Mutating a minibinder against a ChsH2 OB-fold domain protein

The target was a ChsH2 C-terminal OB-fold domain-containing protein from Nevskiaceae, possibly just one domain of it.

Target sequence: MSEPSAPPISKRRSGQVMGGAFVSDPRCVVKGDKVIGVRCAHCRYPTSPPAPWCPACQHREQVEAEFGPGGTVWASTLVQIPVGRWAPPYAMAYIDLDDGPRVIAHLEAPAILAVGTRVNIVGGDDGDLIVRLA

Starting binder, 75 residues: GYSEEVELSLSDIPKSKLLSPELLDFFLRVFREHINYFSENPDKIKVRIRKEKNGKVSIKVIDVEKGKVLFEIEN

Predicted complex (target, then binder):
Amino acid sequence: MSEPSAPPISKRRSGQVMGGAFVSDPRCVVKGDKVIGVRCAHCRYPTSPPAPWCPACQHREQVEAEFGPGGTVWASTLVQIPVGRWAPPYAMAYIDLDDGPRVIAHLEAPAILAVGTRVNIVGGDDGDLIVRLA
Amino acid sequence: GYSEEVELSLSDIPKSKLLSPELLDFFLRVFREHINYFSENPDKIKVRIRKEKNGKVSIKVIDVEKGKVLFEIEN
């Protein structure tokens, strides 16, 4: 089975996950206040959303895992331009979840958070992870 | 101490000494949908990177015509 005829990379768009029938850019899956991902069966490396195989050791076997709810802001941003489905102003951050991994999330409030601020996962929104101040 | 500040075009951002690889990754991840538009219109924005003496880094993408901050990042 050959995969070389998959959609061209040059058609990359965020909407492939949210608006198209084909998905090449996986979105988050949230159950309650946890994000769903995997841990490598060999090295326990956490990944969310799941990669096709372990990014750290290349092993293919992975076990479903839940991560959260708590994490710490590593960096944040406030966006003032209207691209995609999120109306400005909106805020995003890299969050270091307590047990890993680092994830990208939207902040519930449209404001930059200081590095080191504690946050909790509150849910998902059409494949986007949502966090708020702890 | 002394803070440092540079203004760069979008294409020069990967060359900046002020950004760690991780912060560059965050910038590109957040800005991914905007990069194509601004790459086609490079004269419409400028990027200001500032590093404070305490190590804090901020990035601002600024509309050249209006001087308005279109988006900013803090690490």
């Amino acid at each position: 089975m050959s995969e070389p005829s998959a959609p061209p990379i040059s058609k990359r768009r965020s909407g492939q996950v949210m608006g198209g029938a084909f998905v090449s850019d996986p979105r988050c899956v949230v159950k309650g206040d946890k994000v769903i991902g995997v841990r490598c069966a060999h090295c326990r490396y956490p990944t969310s959303p799941p990669a096709p195989w372990c990014p750290a050791c290349q092993h293919r076997e992975q076990v479903e895992a839940e991560f959260g709810p708590g994490g710490t802001v590593w960096a944040s941003t406030l966006v003032q331009i209207p691209v995609g489905r999120w109306a400005p102003p909106y805020a995003m951050a890299y969050i270091d979840l307590d047990d890993g991994p680092r994830v990208i999330a939207h902040l519930e409030a449209p404001a930059i958070l200081a590095v080191g601020t504690r946050v909790n996962i509150v849910g998902g929104d059409d494949g986007d992870l949502i966090v708020r101040l702890a | 101490g002394y803070s440092e500040e540079v203004e760069l075009s979008l294409s020069d951002i990967p060359k900046s000494k002020l950004l760690s690889p991780e912060l560059l990754d965050f910038f590109l991840r957040v800005f991914r949908e905007h990069i194509n538009y601004f790459s086609e219109n490079p004269d419409k924005i400028k990027v200001r990177i500032r590093k404070e003496k305490n190590g804090k880094v901020s990035i601002k993408v600024i509309d050249v015509e209006k001087g308005k901050v279109l988006f900013e990042i803090e690490n």

The site centred on the target strand from Trp74 to Val79 and the loop after it. The binder's fourth strand paired with this edge through backbone hydrogen bonds, while its second helix covered the neighbouring side chains. Nothing was measured: all structures and outcomes were computed. Each mutant was compared with the template, the best design up to that point.

1. Phe71 to Tyr with Asn75 to Gln gave a large predicted loss. In the binder's strand, Phe71 had rested on target Val79, and Asn75 had hydrogen-bonded to the backbone of target Trp74. The mutant could not be placed reliably, so any cost of tyrosine's hydroxyl beside the valine remained conjecture.

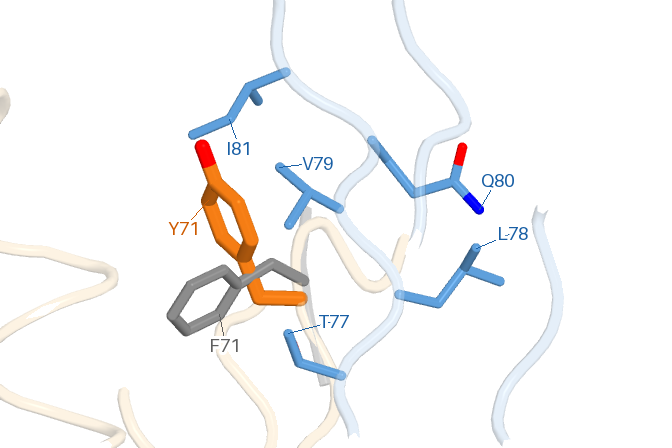
Phe71 to Tyr, overlaid on the earlier pose near target Val79 and Ile81, with the old side chain gray, the new one orange and target residues blue. Each close-up shows one of several predicted models, with close polar atoms joined by dashes; some don't hold up in repeat predictions, and the text doesn't count them.

2. With Leu23 to Tyr and Glu33 to His, predicted affinity was far lower. These helix positions had touched target Trp74 and Val83, respectively. The rings may have fitted poorly, but no dependable binding mode emerged to show it.

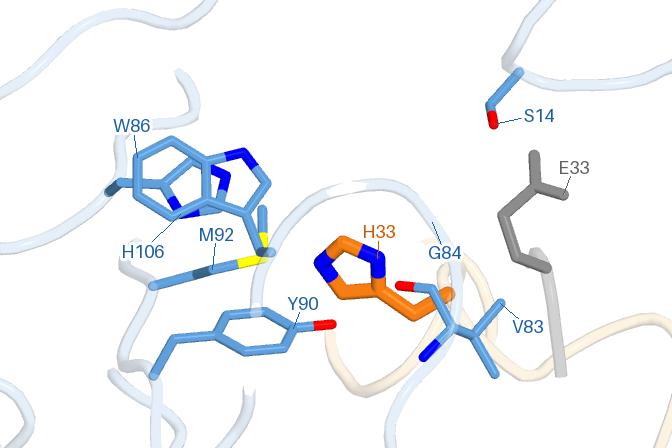
Glu33 to His, overlaid on the earlier pose near target Val83, Met92 and His106.

3. Phe71 to Lys plus Ile73 to Val underperformed badly in silico. The original strand residues had covered target Val79 and Thr77. The mutant's placement was uncertain, though adding a charge while trimming nonpolar surface plausibly suited this patch poorly.

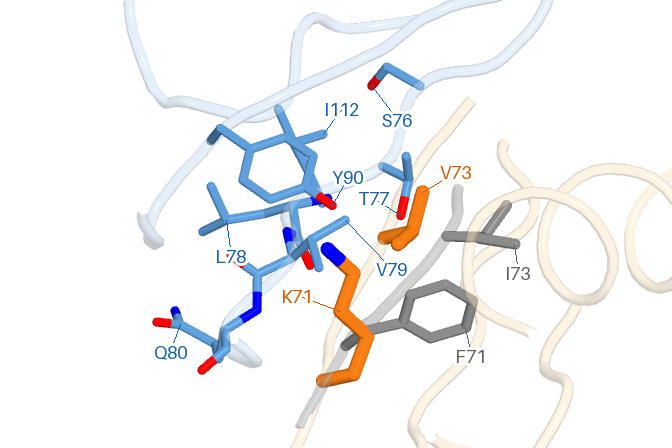
Phe71 to Lys and Ile73 to Val, overlaid on the earlier pose along target Ser76 to Gln80.

4. Glu22 to Lys and Phe71 to Val produced a predicted loss. Lys22, in the helix, still lay against target Trp74 but brought a positive charge near target Arg102. Val71 touched target Val79 and Ile81, and binder Tyr37 reached target Val83. Repulsion or the missing ring may have outweighed these additions.

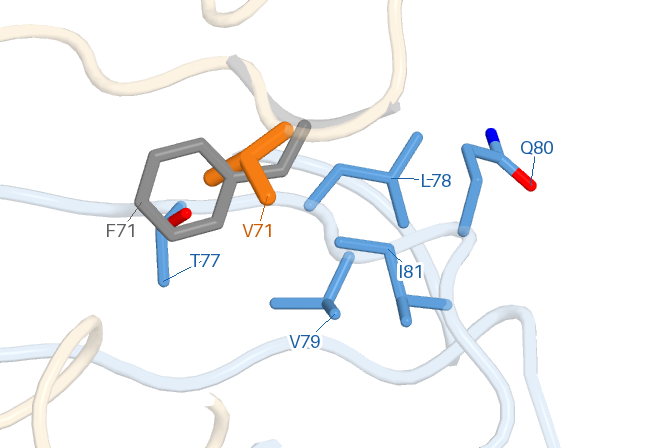
Phe71 to Val beside target Val79 and Ile81.

5. Combining Phe26 to Ile with Glu33 to Tyr lowered predicted affinity sharply. From the helix, Phe26 had nestled among target Ala75, Ser76, Thr77, Ala93 and Tyr94, while Glu33 had touched target Val83. Branched isoleucine might not fill a flat ring's space, but there was no trustworthy pose to check.

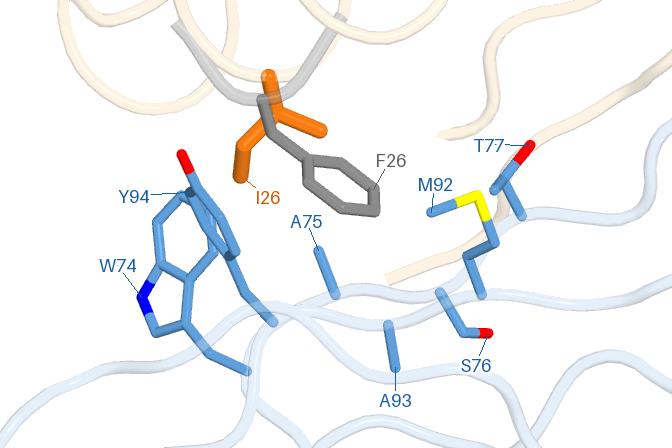
Phe26 to Ile, overlaid on the earlier pose near target Thr77, Ala93 and Tyr94.

6. His34 to Trp with Phe71 to Lys brought a large predicted loss. His34 had sat against target Val79, Ile81 and Val83, with Phe71 sharing the first of these. The binding mode was unresolved; extra bulk and a charge could both have disturbed this nonpolar cluster.

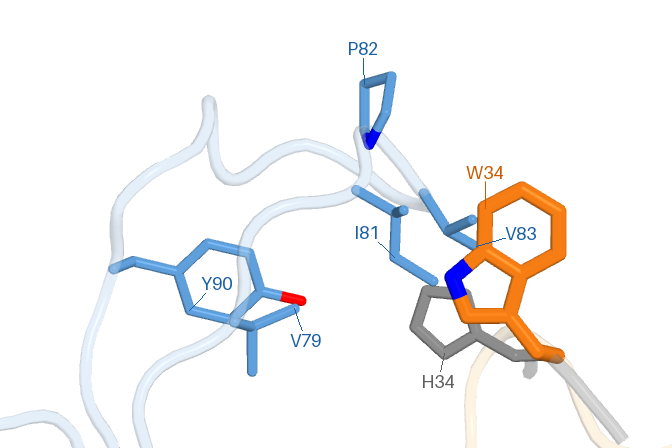
His34 to Trp, overlaid on the earlier pose near target Val79, Ile81 and Val83.

7. Val30 to Ile and Asn75 to Gln outperformed the template in silico. Each added one carbon. Ile30, in the helix, kept target Thr77 and reached Met92. Gln75 preserved the hydrogen bond to the backbone of target Trp74 and also touched target Ala75. Fuller packing probably helped, although neither mutation was tested alone. Gln75 had also appeared in mutant 1, casting suspicion on Tyr71 there. Both mutations entered the template.

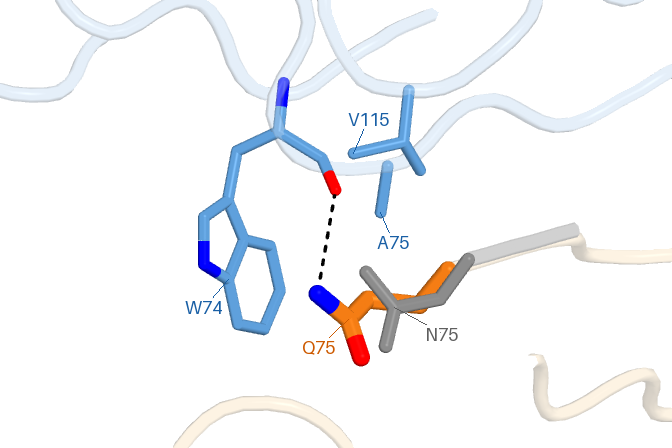
Asn75 to Gln beside target Trp74 and Ala75.

8. Tyr37 to Phe plus Gln75 to Val left predicted affinity much lower. Phe37, in the helix, touched target Ile81 as tyrosine had. Val75 stayed on target Trp74 but lost the hydrogen bond and target Ala75, and binder Leu23 slipped off the tryptophan. Valine may have been too short to secure this end of the interface.

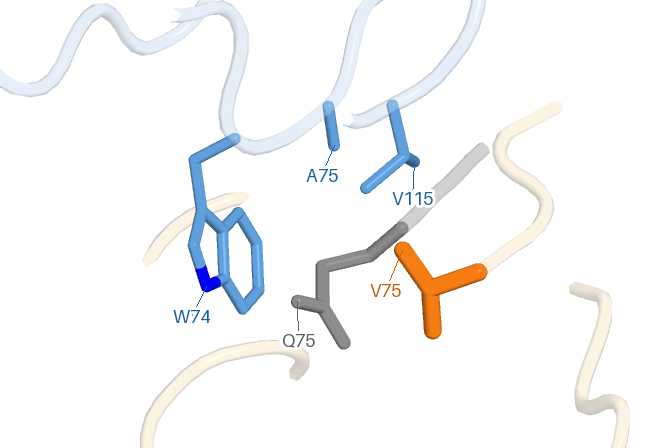
Gln75 to Val beside target Trp74 and Ala75.

9. For Leu23 to Asn with Tyr37 to Leu, the predicted loss was large. The original residues had met target Trp74 and Ile81 at opposite ends of the site. No convincing complex was obtained, but polar asparagine would be expected to cover a tryptophan less well than leucine.

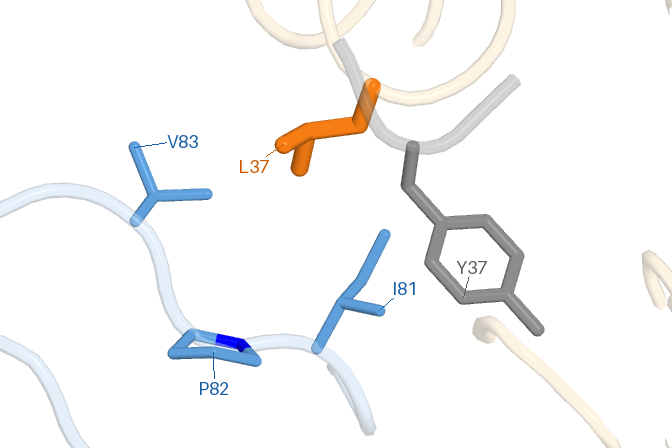
Tyr37 to Leu, overlaid on the earlier pose near target Ile81, Pro82 and Val83.

10. Ser11 to Lys and Glu33 to Arg yielded a predicted gain. Position 11, in the first helix, made no consistent target contact either way. In the template, Glu33 had lain near the like-charged target Asp25. Arg33 instead lay along target Val83, Met92 and His106, hydrogen-bonding to the histidine and forming a salt bridge with target Asp128. Removing repulsion and adding packing seemed the likeliest explanation, though Lys11 could have contributed indirectly. Both mutations were carried forward.

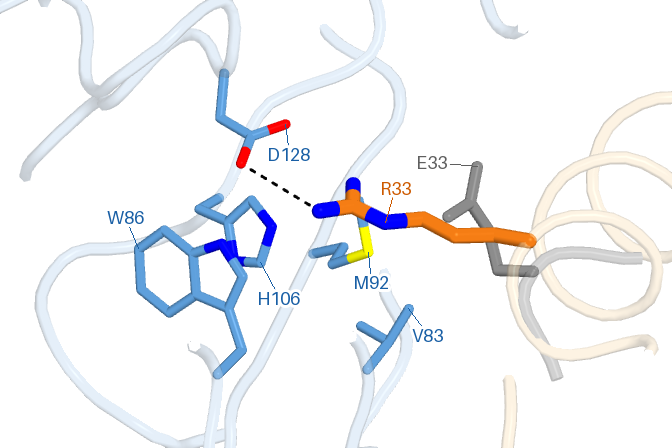
Glu33 to Arg among target Val83, Met92, His106 and Asp128.

11. Phe26 to His with Phe38 to His fell far below the template in predicted affinity. His26 hydrogen-bonded to target Thr77 and kept Ala93 and Tyr94, but lost target Ala75 and Ser76. His38 only grazed target Ile81, on which Phe38 had rested. Binder Glu72 and Gln75 also lost hydrogen bonds to the target strand. Smaller, more polar rings apparently could not replace the nonpolar packing.

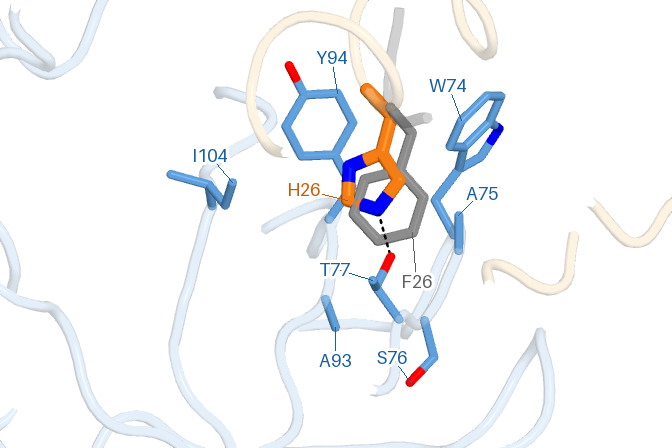
Phe26 to His among target Thr77, Ala93 and Tyr94.

12. Phe26 to His, paired with Arg33 to Met, caused a large predicted loss. His26 again bonded to target Thr77 but otherwise touched only Tyr94. Met33 retained target Met92 and none of arginine's other partners. The binder shifted, and its Glu72 again lost the backbone bond to target Thr77, suggesting that Phe26 helped keep the strands aligned.

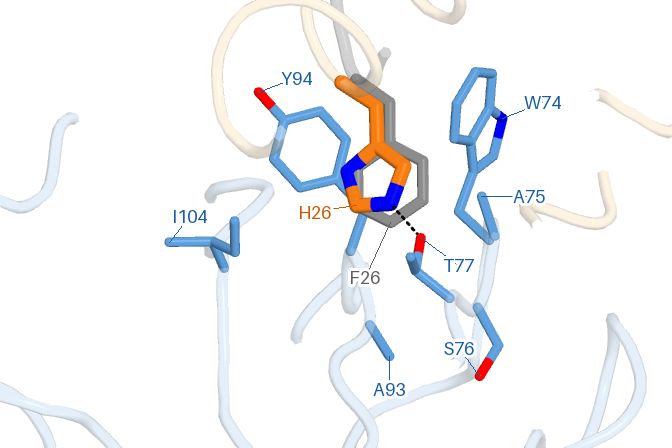
Phe26 to His beside target Thr77 and Tyr94.

13. Asp25 to Gly and Arg29 to Tyr, both in the binder's helix, left predicted affinity about the same. Gly25 gave up the hydrogen bond to target Tyr94. Tyr29 kept target Ile104 and added Met92, and binder Phe26 also reached that isoleucine. New packing may have offset the lost bond. The template was retained.

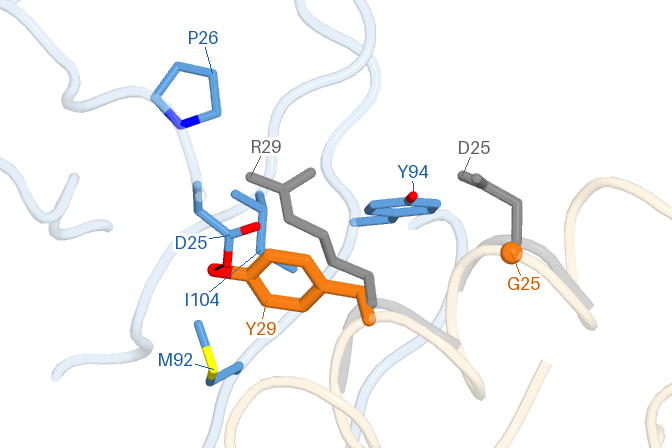
Binder Arg29 to Tyr and Asp25 to Gly near target Met92, Tyr94 and Ile104.

14. Binder Asp25 to Leu with Ile73 to Ser underperformed by a wide margin in silico. The binder moved, leaving Leu25 on target Val79 and Met92 instead of bonded to Tyr94. Ser73 no longer held target Thr77, and binder Glu74 and Gln75 lost interactions too. Since the Tyr94 bond had been expendable in mutant 13, leucine's new packing or the missing isoleucine more likely unsettled the pose.

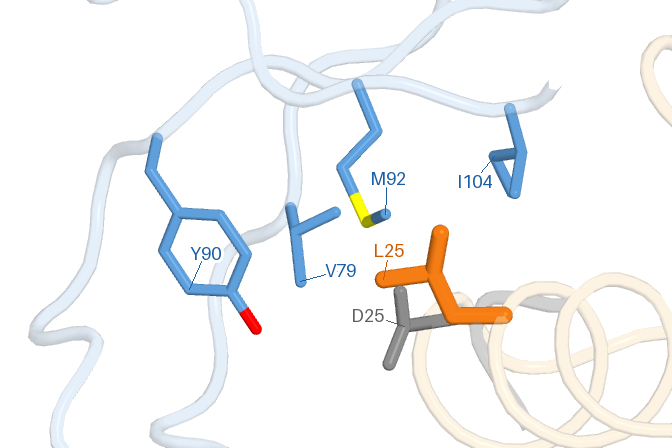
Binder Asp25 to Leu near target Val79 and Met92, with the old binder overlaid on the new pose.

15. Glu22 to Lys with Phe71 to Met had lower predicted affinity. As in mutant 4, lysine stayed on target Trp74 but approached Arg102, and the new residue 71 touched target Val79 and Ile81. Binder Gln75 also lost its hydrogen bond. Repulsion was again plausible, but both mutants also lacked Phe71, so the causes could not be separated.

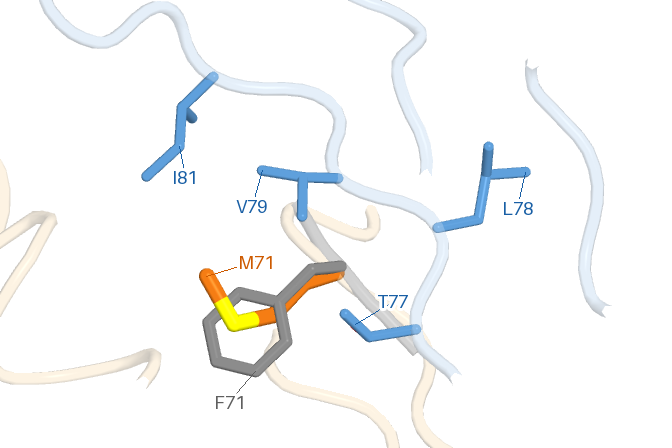
Phe71 to Met beside target Val79 and Ile81.

16. Arg29 to Met and Tyr37 to Arg resulted in a predicted loss. Met29 merely brushed target Tyr94 and Ile104, whereas arginine had lain against the isoleucine. Arg37 kept target Ile81, but binder Arg33 lost its packing on target His106 and its salt bridge. Thinner packing, or a new positive charge one helical turn from Arg33, may have been responsible.

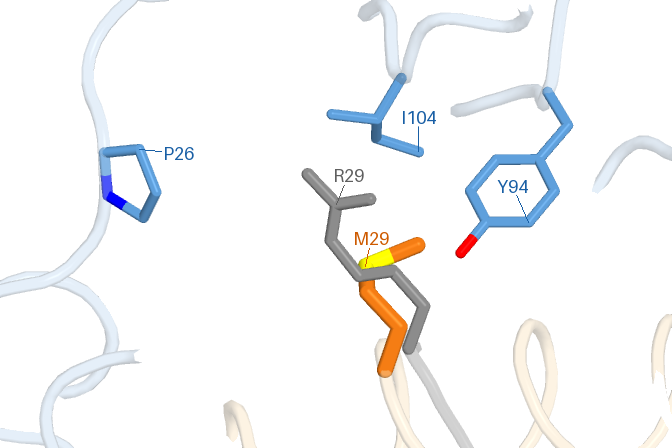
Arg29 to Met near target Tyr94 and Ile104.

17. Arg33 to Leu plus Gln75 to Met made little difference to predicted affinity. Leu33 touched only target Met92, and Met75 covered target Trp74 and Ala75 without a hydrogen bond. The contacts did not explain why these losses cost so little. The result suggested that avoiding a negative charge at 33 and having enough reach at 75 mattered more than the polar bonds. The template stayed.

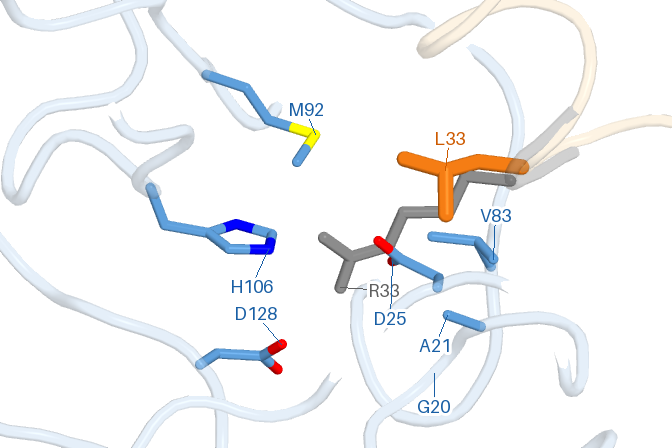
Arg33 to Leu near target Met92, His106 and Asp128.

The best design was mutant 10, carrying Ser11 to Lys, Val30 to Ile, Glu33 to Arg and Asn75 to Gln. Its interface was modelled with confidence, and its predicted affinity was far higher than that of the starting binder.

Final sequence: GYSEEVELSLKDIPKSKLLSPELLDFFLRIFRRHINYFSENPDKIKVRIRKEKNGKVSIKVIDVEKGKVLFEIEQ

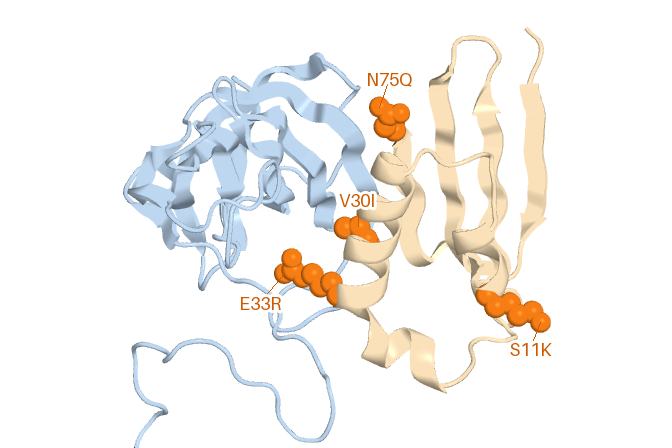
The final complex, with the target pale blue, the binder pale orange and side chains differing from the start as orange spheres.

Because mutations came in pairs, the lessons for single positions remained inferences. The predictions favored a binder strand paired with target Ser76, Leu78 and Gln80, with binder Phe71 and Ile73 covering target Val79 and Thr77. On the binder's helix, they favored Phe26 as the central anchor, Leu23 on target Trp74, Ile30 reaching target Met92, and His34, Tyr37 and Phe38 around target Ile81. Position 33 did best as arginine facing target His106 and Asp128, though leucine was tolerated. Position 75 suited a long side chain, glutamine or methionine, and position 29 accepted arginine or tyrosine against target Ile104.

The predictions argued against replacing the binder's interface phenylalanines, shrinking positions 73 or 75, and placing like charges near target Asp25 or Arg102. Overall, they favored well-filled nonpolar packing around an intact strand pairing over any single side-chain hydrogen bond.